Engineer: The target is a protein-tyrosine-phosphatase from a candidate division Zixibacteria bacterium: MAEDQNNLFRVLFVCTGNTCRSPMAHGILRKMAAEEGLDFMDVESAGIGTYNGYPPSGYAVQTALRDDVDISDVHSTQLTPELMKEADIVIAMAKNHYDRMRSLYPENFHKVYMLKAFPDQNGDDSLSVADPIGLDAKFYERTYAEIKWELERIWPDIKKRYQNKLGKQI

The starting design is a 73-residue minibinder: DRIRELAERLRRYVERNADRYEPSDRRFFEDALAEAVEGRDWEKLDLILENYAQPDPETNPELRELREAIRSQ

Here is the predicted structure of the unmutated complex.
């Protein structure tokens, strides 16, 4: 039980509600890991201002399904100290999430990055993924595409870190 | 009481603009708002406003005023 983190590589996506941006990122990376057989990658997502158990936005679910990504099982989860501690990488969708985690979890902040800055630790607001809530379905589609493009960009570095942590177990 | 007053102002904003929000987003909003008021959680109320302040609150005086009022608590 105490060594479970040493047997997994954990990526945690964080936004505010955990109903739009971070569920889409969660689903995309989970699919990428499954397609390459990275059986020890554990993908999680959470929100800094949410409550547990809400489904993702219907537009987010529909948008992801068009790319054969099923996020309907990703229920909202409040960010906790335990999630921060267990994660190997924490990815903030926007600057306000990044800044909140810097304030609330200073001991774990060294592993926090903005999606569009990774692998650099940079909190520039121009690197935020815009929130699609309150906008039409086309905006959800553009947000999803941006997230996917960034995840594909960073995937080699994610895999390298996965292999560095878990490679000696093979 | 103040948290209920400000939460009700936010609720009314979202209701007047309901066509902008997908139904599941509105259901989440209503429940999250009620939970923040019940728990007297000013921080979550501010985060709920930021999540639903679309378009840019700098171009919407009502949202900007509401955010300032919440943050002054």
């Amino acid at each position: 039980m105490a060594e479970d983190q040493n047997n997994l590589f954990r990526v945690l996506f964080v936004c505010t509600g955990n109903t739009c941006r971070s569920p889409m990122a969660h689903g995309i990376l989970r699919k990428m890991a499954a397609e390459e057989g990275l059986d020890f990658m554990d993908v999680e997502s959470a929100g800094i201002g949410t409550y547990n158990g809400y489904p993702p936005s219907g537009y987010a679910v529909q948008t992801a399904l068009r790319d054969d990504v099923d996020i309907s099982d990703v229920h909202s989860t409040q960010l906790t100290p335990e999630l921060m501690k267990e994660a190997d990488i924490v990815i903030a969708m926007a600057k306000n999430h990044y800044d909140r985690m810097r304030s609330l979890y200073p001991e774990n902040f060294h592993k926090v990055y903005m999606l569009k800055a990774f692998p650099d630790q940079n909190g520039d607001d121009s690197l935020s993924v815009a929130d699609p809530i309150g906008l039409d379905a086309k905006f959800y589609e553009r947000t999803y595409a941006e997230i996917k493009w960034e995840l594909e960009r960073i995937w080699p570095d994610i895999k390298k870190r996965y292999q560095n942590k878990l490679g000696k177990q093979i | 009481d103040r948290i209920r007053e400000l939460a009700e102002r936010l609720r009314r904003y979202v209701e007047r603009n309901a066509d902008r929000y997908e139904p599941s987003d509105r259901r989440f909003f209503e429940d999250a708002l009620a939970e923040a008021v019940e728990g007297r959680d000013w921080e979550k109320l501010d985060l709920i406003l930021e999540n639903y302040a679309q378009p840019d609150p700098e171009t919407n005086p009502e949202l900007r005023e509401l955010r300032e009022a919440i943050r002054s608590q």

Where do they meet?

Analyst: Mostly on target loops, around T16 to T19, I48 to S57 and D131 to L135, with helical residues such as G58, Y59, R100 and Y140 alongside. Every structure and outcome here is a computed prediction, not a laboratory measurement. Each mutant is compared with the template, the best design so far.

Engineer: Binder R20, in helix 1, rests against target G134. Is R to W at position 20 favourable for binding?

Analyst: No, it is predicted to be strongly unfavourable. The mutant has no reliable placement on the target. A rigid indole may fit poorly where flexible arginine lies along the loop.

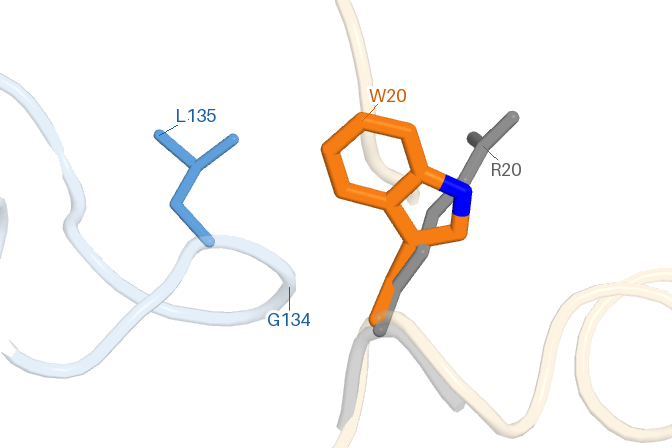
R to W at position 20, overlaid on the template's pose near target G134 and L135, with the old side chain gray, the new orange and the target blue. Each close-up shows one of several predicted models, with close polar atoms joined by dashes; a bond that most other predictions lack is treated as absent in the text.

Engineer: Take E to T at position 22, E to R at 35 and N to Y at 51. Binder E22 contacts target G58 and Y59, E35 contacts target Y51 and Y54, and N51 touches target T16. Does the set help or hurt?

Analyst: Neither, as modelled, so the template stays. The new tyrosine packs against target T16, G17, D131 and I133 and hydrogen-bonds to T19, and binder A32 gains a backbone bond to target Y54. However, binder positions 22, 25 and 35 lose hydrogen bonds to target G58, Y140 and Y54, respectively. Gains and losses may cancel.

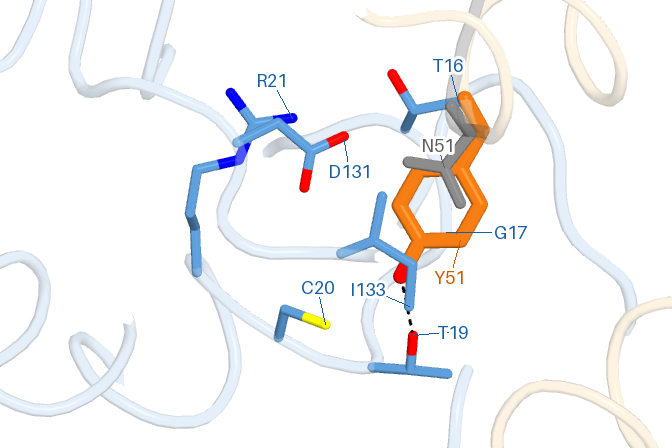
N to Y at position 51, with target T16, G17, T19, D131 and I133.

Engineer: Binder Y21, in a loop, lies against target I133 and G134. Would Y to F at position 21 raise or lower binding?

Analyst: Lower it, the prediction says, and the pose becomes uncertain. Only the hydroxyl is removed, and it shows no hydrogen bond to the target, so the contacts don't explain this.

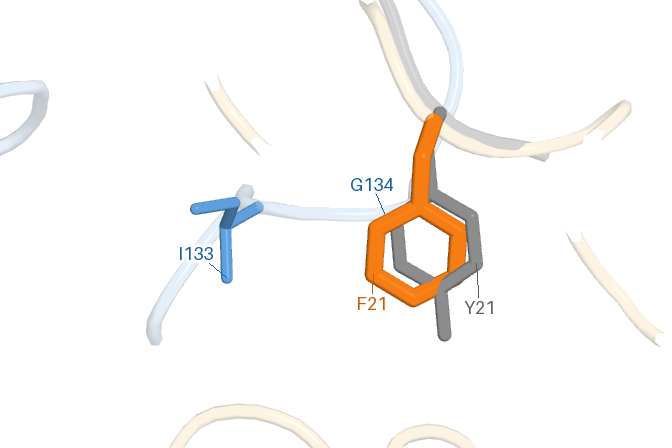
Y to F at position 21, beside target I133 and G134.

Engineer: At that same contact, rate Y to D at position 21 for affinity.

Analyst: Strongly negative in the prediction, with no trustworthy pose. Aspartate removes the ring and probably puts a charge beside the target's hydrophobic I133.

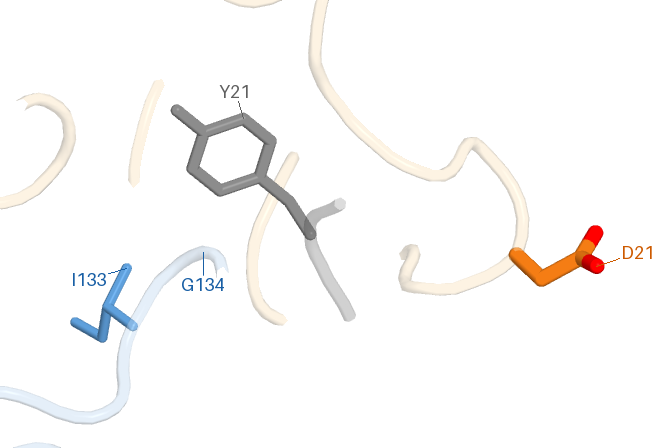
Y to D at position 21, overlaid on the template's pose near target I133 and G134.

Engineer: Binder K44, in helix 3, packs against target G49 and Y51 and hydrogen-bonds to Q78 and the T50 backbone. Does K to L at position 44 strengthen binding?

Analyst: No, predicted binding gets weaker, and the binder's placement is unclear. Branched leucine may fit this stretch less well than a long, unbranched chain.

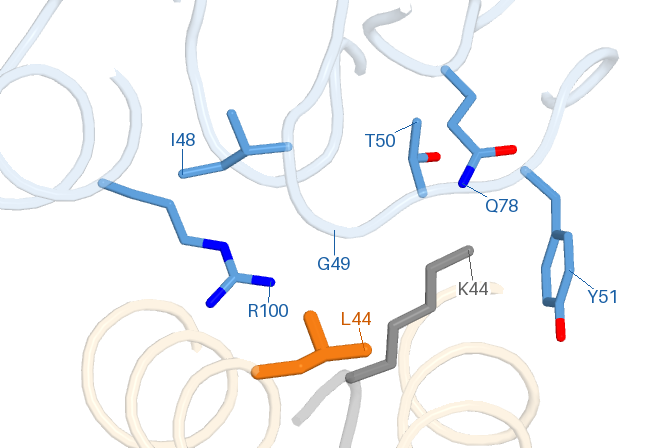
K to L at position 44, with target G49, T50, Y51 and Q78.

Engineer: Binder D31, in helix 2, touches target Y54. Is D to E at position 31 favourable?

Analyst: No, it is computed to be unfavourable, and no dependable pose emerges. The charge is unchanged, so the extra length is the likely difficulty.

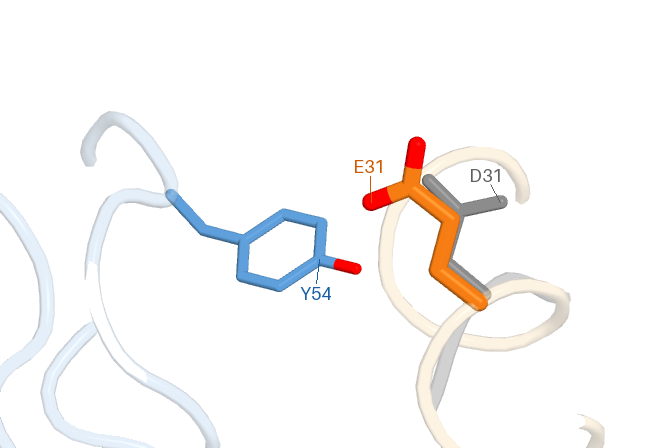
D to E at position 31, overlaid on the template's pose beside target Y54.

Engineer: Back at the binder arginine against target G134, does R to H at position 20 help or hurt?

Analyst: It is predicted to hurt badly, leaving the docking uncertain. As with tryptophan, a ring may substitute poorly for a flexible chain.

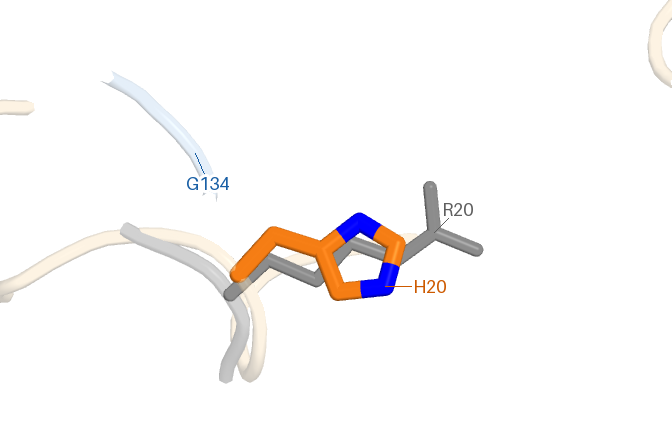
R to H at position 20, overlaid on the template's pose beside target G134.

Engineer: Binder A32, in helix 2, sits against target Y51. Would A to S at position 32 raise or lower binding?

Analyst: It is expected to raise it, and this mutant becomes the template. Serine keeps that contact, while binder F28 gains one with target G17. The hydroxyl shows no bond to the target, so a subtle shift in seating may be responsible.

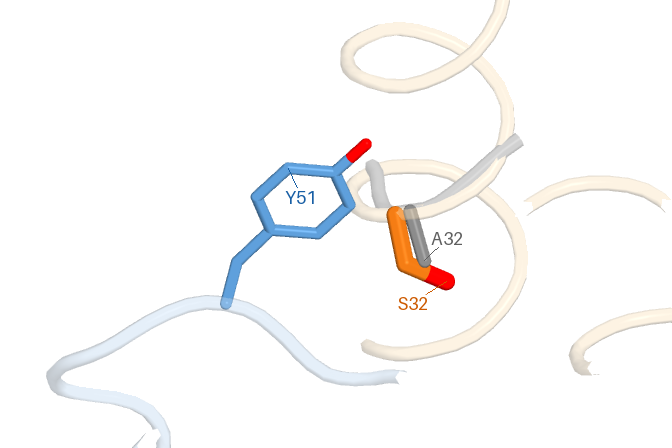
A to S at position 32, beside target Y51.

Engineer: Consider S to Q at position 24, Y to I at 52 and Q to K at 54. Binder S24 hydrogen-bonds to the target's G58 backbone, Y52 packs against target I133, and Q54 grazes target D131 and I133. How does the set rate for affinity?

Analyst: Strongly negative, as computed, with no settled pose. Glutamine might crowd the target backbone, or isoleucine might lose the ring's packing, but no mutation can be singled out.

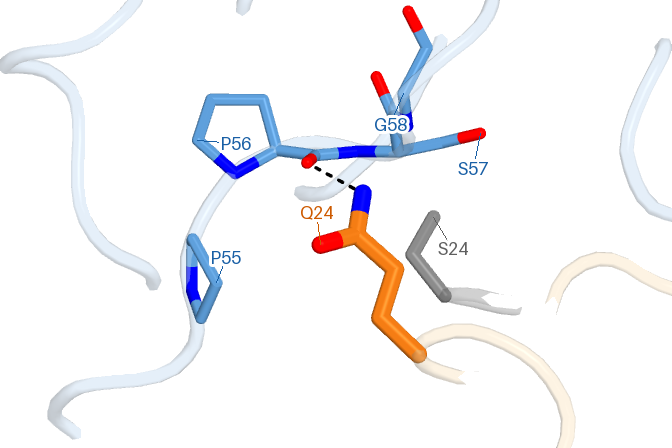
S to Q at position 24, with target P55, P56, S57 and G58.

Engineer: Binder F28, in helix 2, contacts target G17, T19 and Y54. Does F to T at position 28 strengthen binding?

Analyst: Yes, modelled binding strengthens, and the template takes this mutation too. Threonine touches only target Y54. Binder S32 gains packing and a backbone hydrogen bond with that tyrosine, while binder K44 loses its bond to target Q78. Removing bulk may let helix 2 settle against the loop.

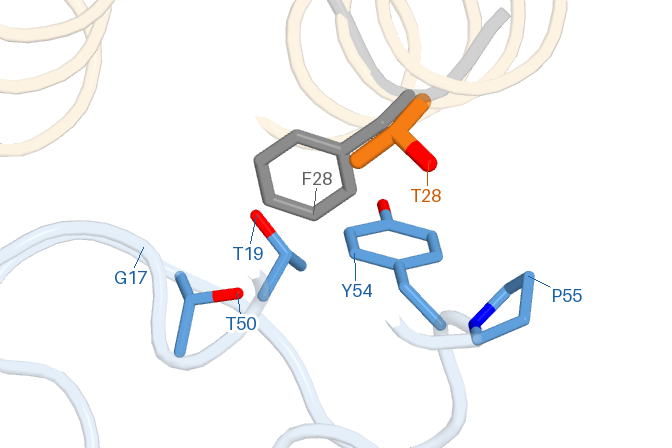
F to T at position 28, with target G17, T19 and Y54.

Engineer: Combine Y to F at position 21, E to D at 22 and E to R at 35. Binder Y21 touches target I133 and G134, E22 contacts target S57, G58 and Y59, and E35 contacts target Y51 and Y54. Is that favourable?

Analyst: It is predicted to be neutral, so the template stands. Phenylalanine keeps the packing, aspartate adds a bond to the target's Y59 backbone, and arginine loses the bond to target Y54. Binder D31 gains a side-chain bond to that tyrosine, D25 packs against target S57, and S24 switches from target G58 to P56. Phenylalanine alone hurts the starting design, so the other changes may offset a cost.

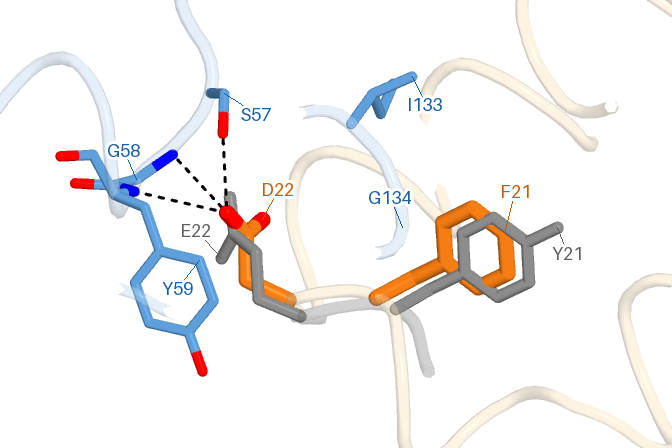
E to D at position 22 and Y to F at 21, with target S57, G58, Y59, I133 and G134.

Engineer: Now D to N at position 31, E to A at 35 and L to V at 47. Binder D31 contacts target Y54, E35 contacts target Y51 and Y54, and L47, in helix 3, meets target I48, G49 and R100. Help or hurt?

Analyst: They are expected to hurt greatly. Asparagine retains its contacts, alanine loses the bond to target Y54, and valine reaches only target G49. Lost leucine packing is a plausible cause, though two charges also disappear.

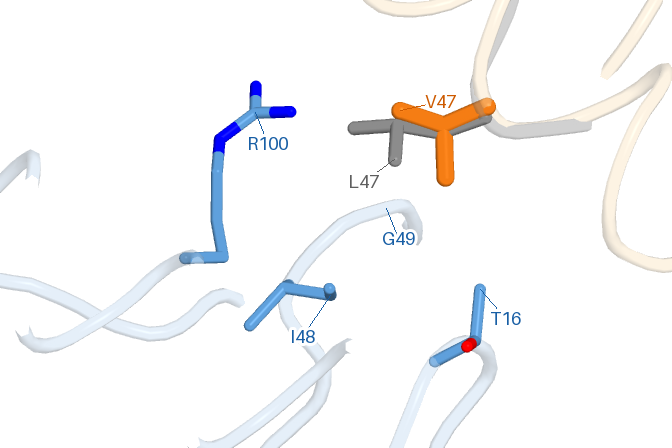
L to V at position 47, with target I48, G49 and R100.

Engineer: Take E to M at position 22, S to H at 24 and E to L at 35. Binder E22 hydrogen-bonds to target S57 and G58, S24 to target G58, and E35 to target Y54. Would binding rise or fall?

Analyst: Predicted binding falls sharply, and no convincing pose remains. The exposed backbone around target G58 probably prefers compact or acidic hydrogen-bonding partners, but the three effects cannot be separated.

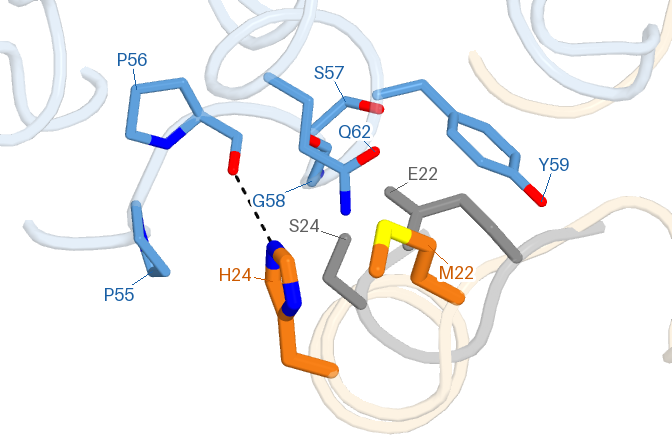
E to M at position 22 and S to H at 24, with target P56, S57, G58 and Y59.

Engineer: Binder R20 still rests against target G134. Rate R to H at position 20 on the present template.

Analyst: Negative for predicted affinity. Histidine only brushes target G134 and L135, suggesting that it cannot reproduce arginine's packing.

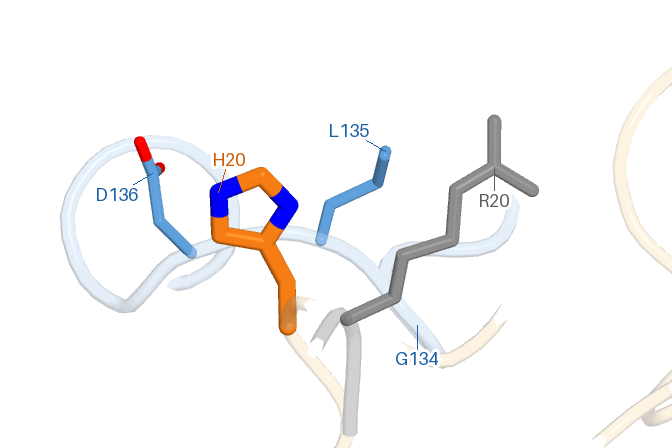
R to H at position 20, with target G134, L135 and D136.

Engineer: Binder R16, in helix 1, has no consistent target contact. Does R to A at position 16 strengthen binding?

Analyst: No, computed binding stays about the same, and the template keeps arginine. Binder E22 gains a bond to the target's Y59 backbone, but alanine makes no lasting contact either, which probably explains the indifference.

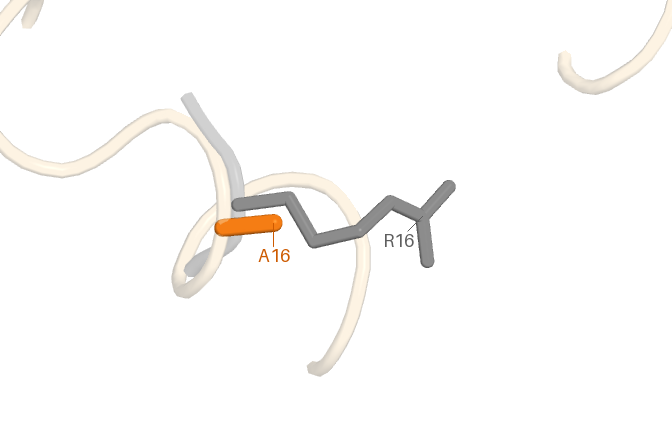
R to A at position 16, with no target residue close enough to draw.

Engineer: Consider E to D at position 22, E to K at 35 and K to M at 44. Binder E22 contacts target S57, G58 and Y59, E35 contacts target Y51 and Y54, and K44 lies along target G49, T50 and Y51, bonding to the T50 backbone. Is this favourable?

Analyst: Yes, it is predicted to be favourable and becomes the template. Aspartate bonds to the target's G58 and Y59 backbones, giving up S57. Lysine and methionine keep the packing at their positions without the hydrogen bonds. Binder S24 switches to target P56, D25 packs against target S57, and D31 gains a side-chain bond to target Y54.

Similar shifts appear in the neutral mutant containing aspartate 22, so methionine may contribute, being hydrophobic like leucine but unbranched like lysine. No mutant isolates it, however.

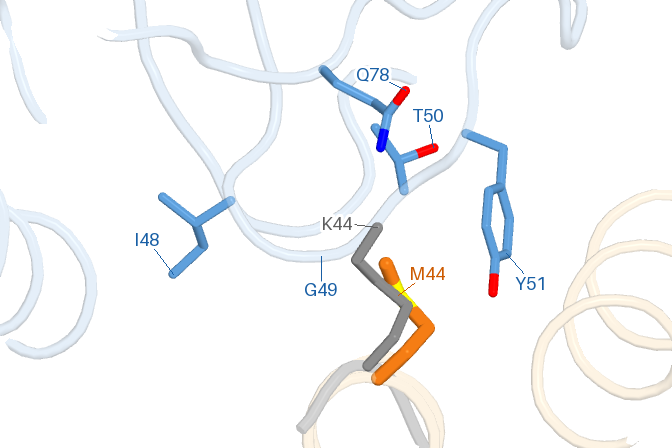
K to M at position 44, with target G49, T50, Y51 and Q78.

Engineer: Which design is best overall?

Analyst: The one carrying D22, T28, S32, K35 and M44: DRIRELAERLRRYVERNADRYDPSDRRTFEDSLAKAVEGRDWEMLDLILENYAQPDPETNPELRELREAIRSQ

It is predicted to be far better than the start, with a confidently modelled interface.

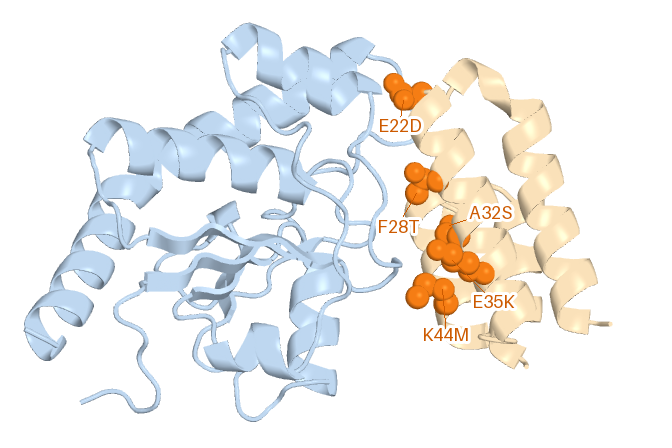
The whole final complex, target pale blue and binder pale orange, with side chains that differ from the start as orange spheres.

Engineer: What does this target want from a binder?

Analyst: The predictions favour small polar residues on helix 2 facing target Y51 and Y54. Threonine at binder position 28 and serine at 32 each help as single mutations, and aspartate beats glutamate at 31. Against target I133 and G134, they favour binder arginine at 20 and tyrosine at 21.

With less certainty, they favour compact hydrogen-bonding residues at binder positions 22, 24 and 25 facing target P56 to Y59, plus a long unbranched chain at 44 and leucine at 47 along target I48 to Y51. Binder position 35 appears to accept either charge.

They argue against tryptophan or histidine at binder position 20, aspartate or a lone change to phenylalanine at 21, and leucine at 44. Bulk at 24 and a shorter chain at 47 also look risky, though that evidence comes only from combined mutations.